Designing a minibinder against a Clostridioides difficile PRD domain-containing protein

A tyrosine on one of the target's helices marked the site, among hydrophobic and charged neighbours. The target was a PRD domain-containing protein from Clostridioides difficile, possibly a single domain of it. Every structure and binding outcome here was computed, and nothing was measured.

Target sequence: MNAQLSEGHTLASDITKLIQEVLSIVRYHFRIEFHEESVFYYRFIMHLKFFAQRLLLDSAHEGETDKELLSIIKSKYNKEFECVVKIKNFIKKQYNYILTDDELIYLTIHLAKVVKDSNM

Starting 90-residue binder: QNSAREYIEDIASKMLPALRALVRRNAGEDSEDARLEVPFLVELFVDALLDIAEDLEEREDDDDDDDSSSSSLLSFAFSQVLKIISRLAR

In the starting model, binder helix 1 lay against the target's Glu68, Leu69 and Ile72 and reached Tyr106 and Arg54. Helix 2 covered the target's Phe50, Tyr106, Ile109 and His110, and paired acidic side chains with Arg43, Lys76 and Lys113. All swaps were made in the binder.

Trial 1. With Y7F, K14H, M15F and L44I, predicted affinity fell far below that of the starting design. Binder Tyr7 had rested on target Ile72, Lys14 had paired with Glu68, Met15 had touched Leu69, and Leu44 had covered Tyr106, Ile109 and His110. The variant found no reliable binding position, so the damage could not be traced to any one swap.

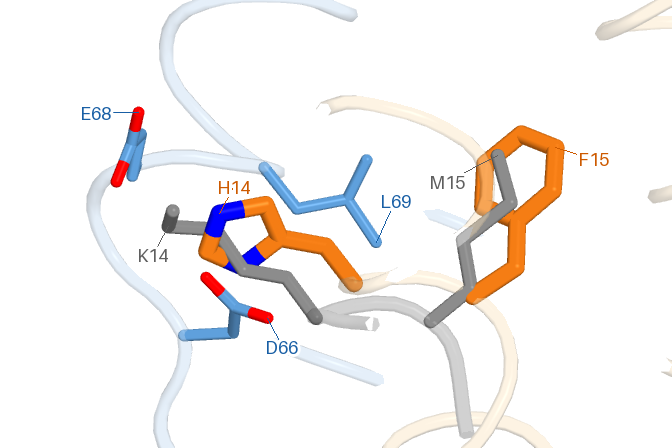
K14H and M15F beside target Asp66, Glu68 and Leu69, with old side chains gray, new ones orange and target residues blue. In every panel, a dashed line is a polar contact in that particular model; the description keeps to bonds found in a majority of the models.

Trial 2. A18N with A21R seemed to diminish predicted affinity. Both helix 1 alanines had only grazed the target. Binder Asn18 now hydrogen-bonded to target Asp66, and Arg21 formed a salt bridge with Asp102. However, the binder shifted, losing the packing of Tyr7 on target Ile72 and of Lys14 on Asp66 and Glu68, which may have outweighed the gains.

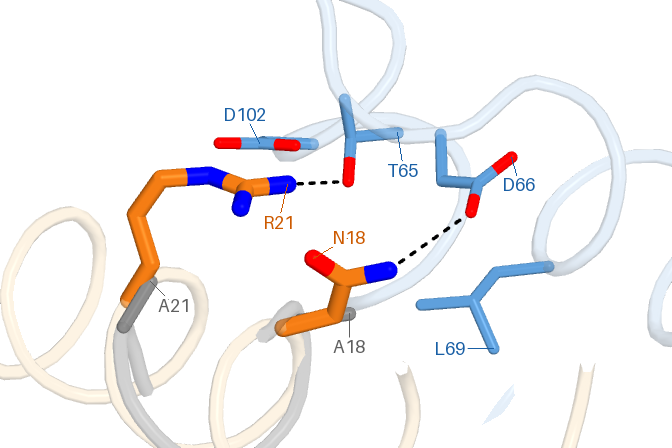
A18N and A21R near target Asp66, Leu69 and Asp102, with the old binder laid onto the new pose.

Trial 3. The variant carrying R24G and N26K was predicted to preserve affinity, and was not kept. Position 24 made no lasting contact as either residue. Binder Asn26 had hydrogen-bonded to target Arg54, whereas Lys26 put a positive charge beside it. That this cost little suggested the bond was dispensable.

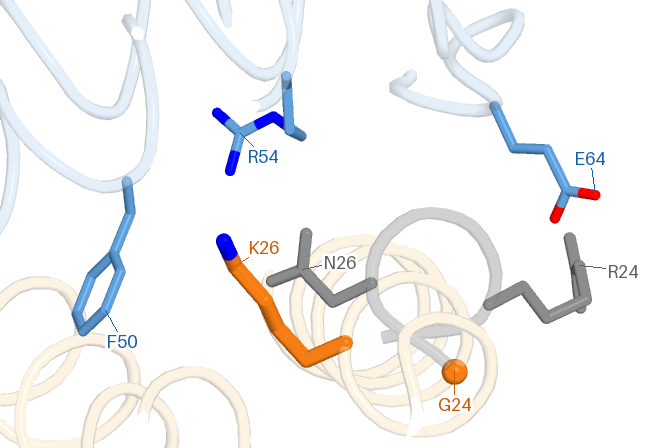
N26K and R24G, with target Phe50, Arg54 and Glu64.

Trial 4. I11L and A21K together pushed predicted binding downward. Binder Leu11 sat on target Ile72 as isoleucine had. Lys21 reached further than alanine, pairing with target Asp102 and hydrogen-bonding to the Glu64 backbone. These contacts did not explain the decline, but a long basic residue here had again bridged to Asp102 without a net benefit.

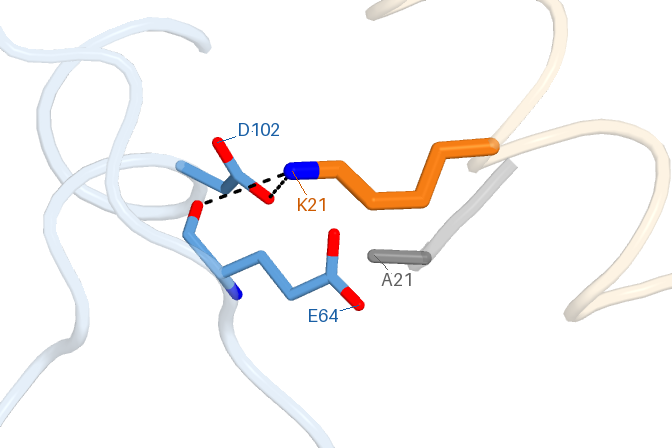
A21K with target Glu64 and Asp102.

Trial 5. With A48L alone, modelled affinity fell. Alanine on helix 2 had fitted against target Ile109, and leucine also reached Ile73 and Tyr77. Binder Asp47 gained a salt bridge to Arg43, but Met15, Leu22 and Phe45 lost their respective contacts with target Leu69, Tyr106 and Ile105. The larger side chain probably propped the surfaces apart.

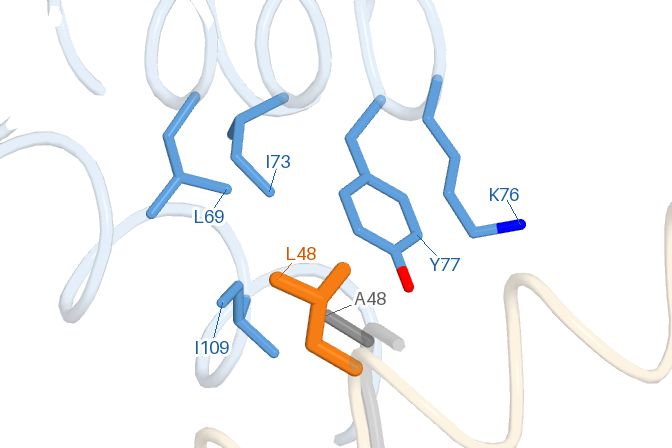
A48L among target Leu69, Ile73, Lys76, Tyr77 and Ile109.

Trial 6. R25Q, E29R, L41R and L44A seemed to enhance predicted affinity, and this variant became the best design so far. Binder Arg25 had pressed against the like-charged target Arg54, whereas Gln25 hydrogen-bonded to His61 and the Glu62 backbone. Leu41 had made no steady contact, but Arg41 lay on target Tyr106 and paired with Asp102, despite the nearby Arg54. Ala44 gave up Tyr106 while keeping Ile109 and His110, and loop position 29 remained marginal. Better charge matching plausibly helped, though no swap was tested alone.

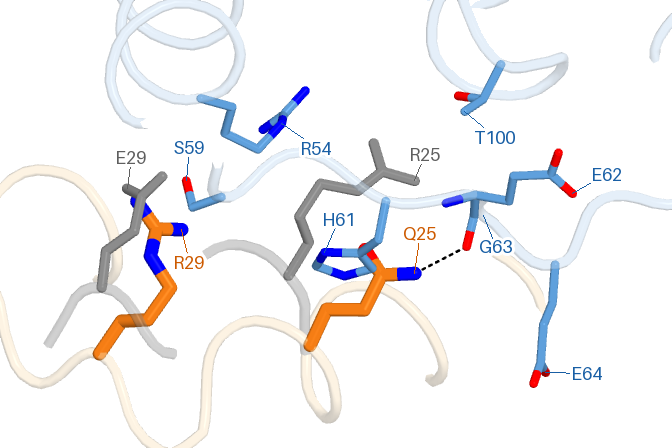
R25Q and E29R near target Arg54, His61 and Glu62.

Trial 7. Variant A18V was predicted to preserve affinity, and was set aside. Alanine had brushed target Glu64, and valine packed against Thr65. Binder Phe40 and Arg41 gained contacts with target His47, and Phe40 with His110, while Ala44 lost Ile109 and Phe45 lost Leu69. The gains and losses apparently cancelled.

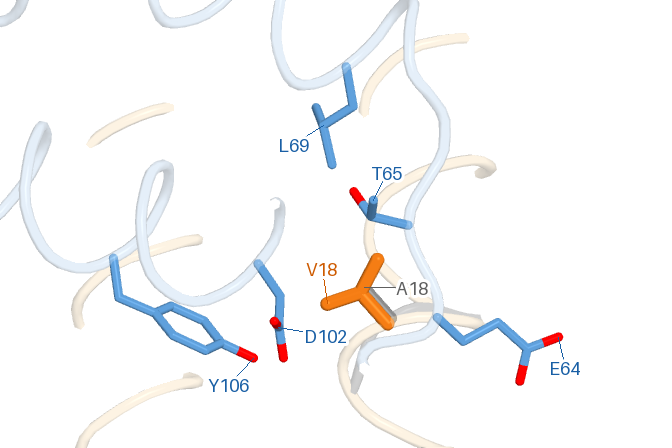
A18V near target Glu64, Thr65 and Leu69.

Trial 8. E43D with D47E pushed computed binding downward, although both helix 2 swaps conserved charge. The shorter Asp43 kept the salt bridge to target Arg43 but no longer packed against it. The longer Glu47 stayed on target Lys113 and added a salt bridge. The lost packing may have mattered, but the contacts gave no clear cause.

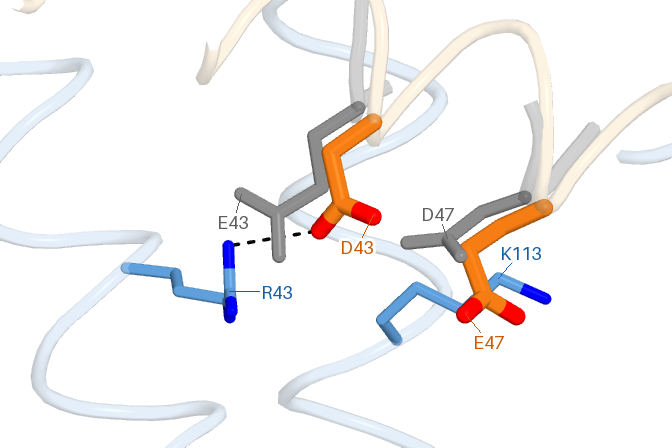
D47E and E43D with target Arg43 and Lys113.

Trial 9. With Y7E, A18S, S31P and D51E, predicted affinity fell steeply. Binder Glu7 lost tyrosine's light touch on target Ile72, Ser18 hydrogen-bonded to Asp102, and loop position 31 stayed clear of the target. Glu51 kept aspartate's hydrogen bond to target Tyr77 and added a backbone bond with Lys76, but lost the Lys113 salt bridge. That loss was one possible cause, alongside lost packing of binder Ala21 on Glu64 and Asp33 on Gln53.

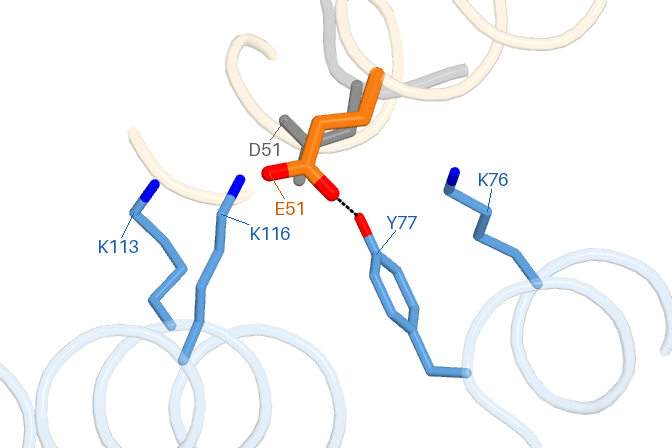
D51E with target Lys76, Tyr77 and Lys113.

Trial 10. D33E seemed to leave predicted affinity intact, and was not adopted. Like aspartate, the helix 2 glutamate lay against target Phe50 and hydrogen-bonded to Gln53, but it did not form the salt bridge with Lys49. That pairing therefore appeared to contribute little.

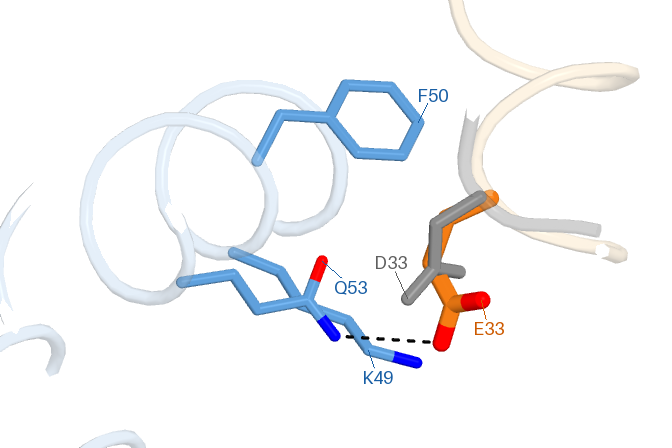
D33E with target Lys49, Phe50 and Gln53.

Trial 11. Variant F40D was predicted to enhance affinity, and became the best design so far. The helix 2 phenylalanine had lain against target Tyr42, Arg43, Met46 and Phe50. Aspartate still touched Phe50 but hydrogen-bonded to His47 and His110, while binder Asp55 gained packing on Lys76. Histidines can donate hydrogen bonds to a carboxylate, which probably made this small acid a better partner than the ring.

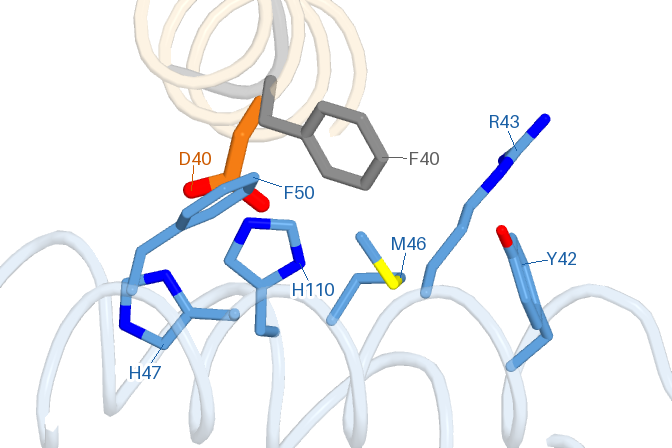
F40D among target Tyr42, Arg43, Met46, His47, Phe50 and His110.

Trial 12. R41K and D47L pushed modelled binding downward. Binder Lys41 stayed on target Tyr106 and touched His47, but lost arginine's salt bridge with Asp102. Leu47 still lay against target Lys113, without a charge to complement it, and binder Asp55 lost its packing on Lys76. Either swap could have weakened the charge match.

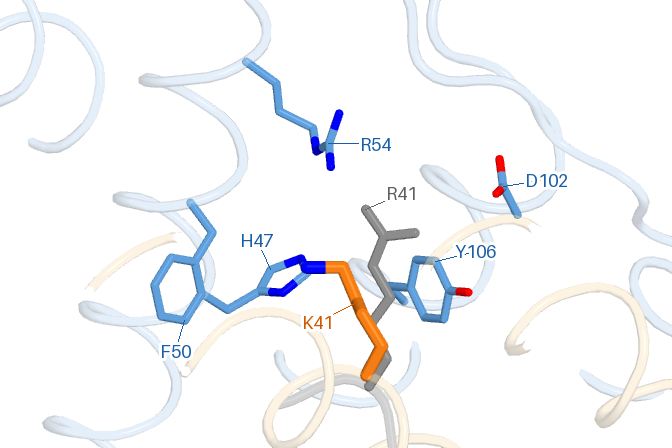
R41K with target His47, Asp102 and Tyr106.

Trial 13. With D47L and D51L, predicted affinity dropped sharply, and no dependable complex emerged. Binder Asp47 had rested on target Lys113, while Asp51 had paired with that lysine and hydrogen-bonded to Tyr77. Leucine can form neither of those polar bonds, so the swaps probably deprived this patch of partners it needed.

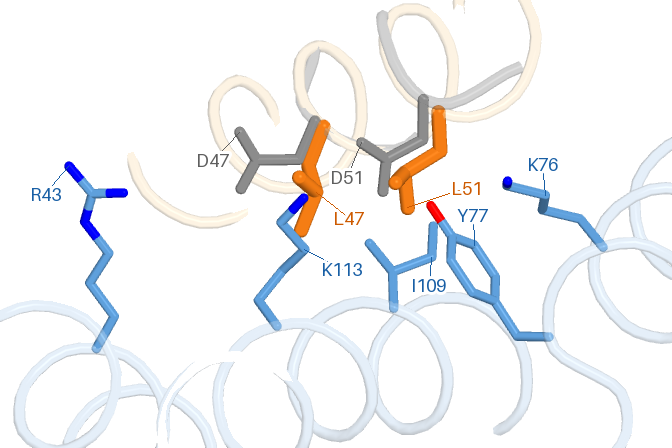
D51L and D47L near target Tyr77 and Lys113, with the variant laid onto the earlier design's pose.

Trial 14. K14Y with M15Y seemed to diminish predicted affinity severely, leaving the binder's placement uncertain. Binder Lys14 had lain along target Asp66, Glu68 and Leu69 and paired with Glu68, while Met15 had touched Leu69. The tyrosines removed a complementary charge and may have crowded helix 1 against the target.

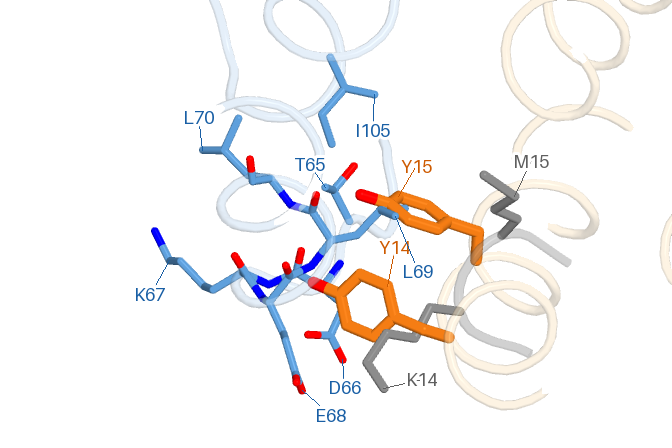
K14Y and M15Y near target Asp66, Glu68 and Leu69, with the variant laid onto the earlier design's pose.

Trial 15. The variant carrying M15Y and P17R was predicted to lower affinity greatly, again without a trustworthy docked position. Binder Lys14 was retained this time, and Pro17 had made no steady contact. Suspicion thus fell on a ring replacing Met15 beside target Leu69, as in trials 1 and 14, though arginine might also have altered the helix.

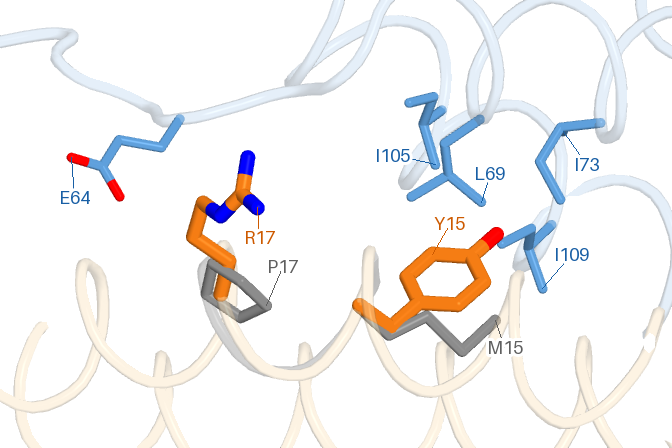
M15Y and P17R near target Glu64, Leu69 and Ile73, with the variant laid onto the earlier design's pose.

Trial 16. M15A and D33Q pushed predicted binding upward, and both were kept. Binder Ala15 only skimmed target Leu69 and Tyr106. Gln33 stayed on target Phe50 but gave up aspartate's bonds to Lys49 and Gln53. Binder Glu32 took over the Lys49 salt bridge, and Arg41 no longer sat close to the like-charged Arg54. Less bulk at position 15 may have eased the fit, but the swaps were not separated.

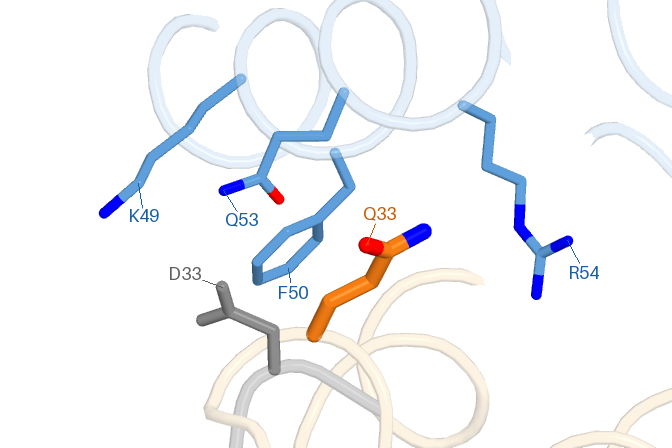
D33Q with target Lys49, Phe50, Gln53 and Arg54.

The trial 16 variant was the best overall, combining M15A, R25Q, E29R, D33Q, F40D, L41R and L44A. It was predicted to bind far better than the start, with a confidently modelled interface.

Final binder: QNSAREYIEDIASKALPALRALVRQNAGRDSEQARLEVPDRVEAFVDALLDIAEDLEEREDDDDDDDSSSSSLLSFAFSQVLKIISRLAR

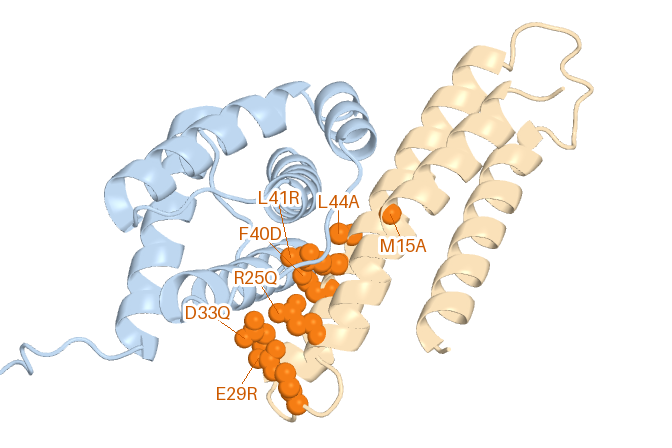
The final complex, with the target pale blue, the binder pale orange and side chains that differ from the start shown as orange spheres.

For this target, the predictions favored a largely polar helix 2 as the core of the interface. The clearest preference was for aspartate at binder position 40, facing target His47 and His110. They also favored arginine at 41 for Tyr106 and Asp102, alanines at 44 and 48 against Ile109, and the original acids Glu43, Asp47, Asp51 and Asp55 facing Arg43, Lys113, Tyr77 and Lys76. Binder Gln33 and Leu36 covered target Phe50. On helix 1, the favored design kept Ile11 on target Ile72 and Lys14 by Asp66 and Glu68, with a small residue at 15 and neutral glutamine at 25 by His61.

The predictions disfavored extra bulk at binder position 48. They also disfavored rings at 15, long basic residues at 21 and leucines in place of the acids at 47 and 51, though these were only tried alongside other swaps. New contacts tended to bring no predicted gain when they came at the expense of existing packing.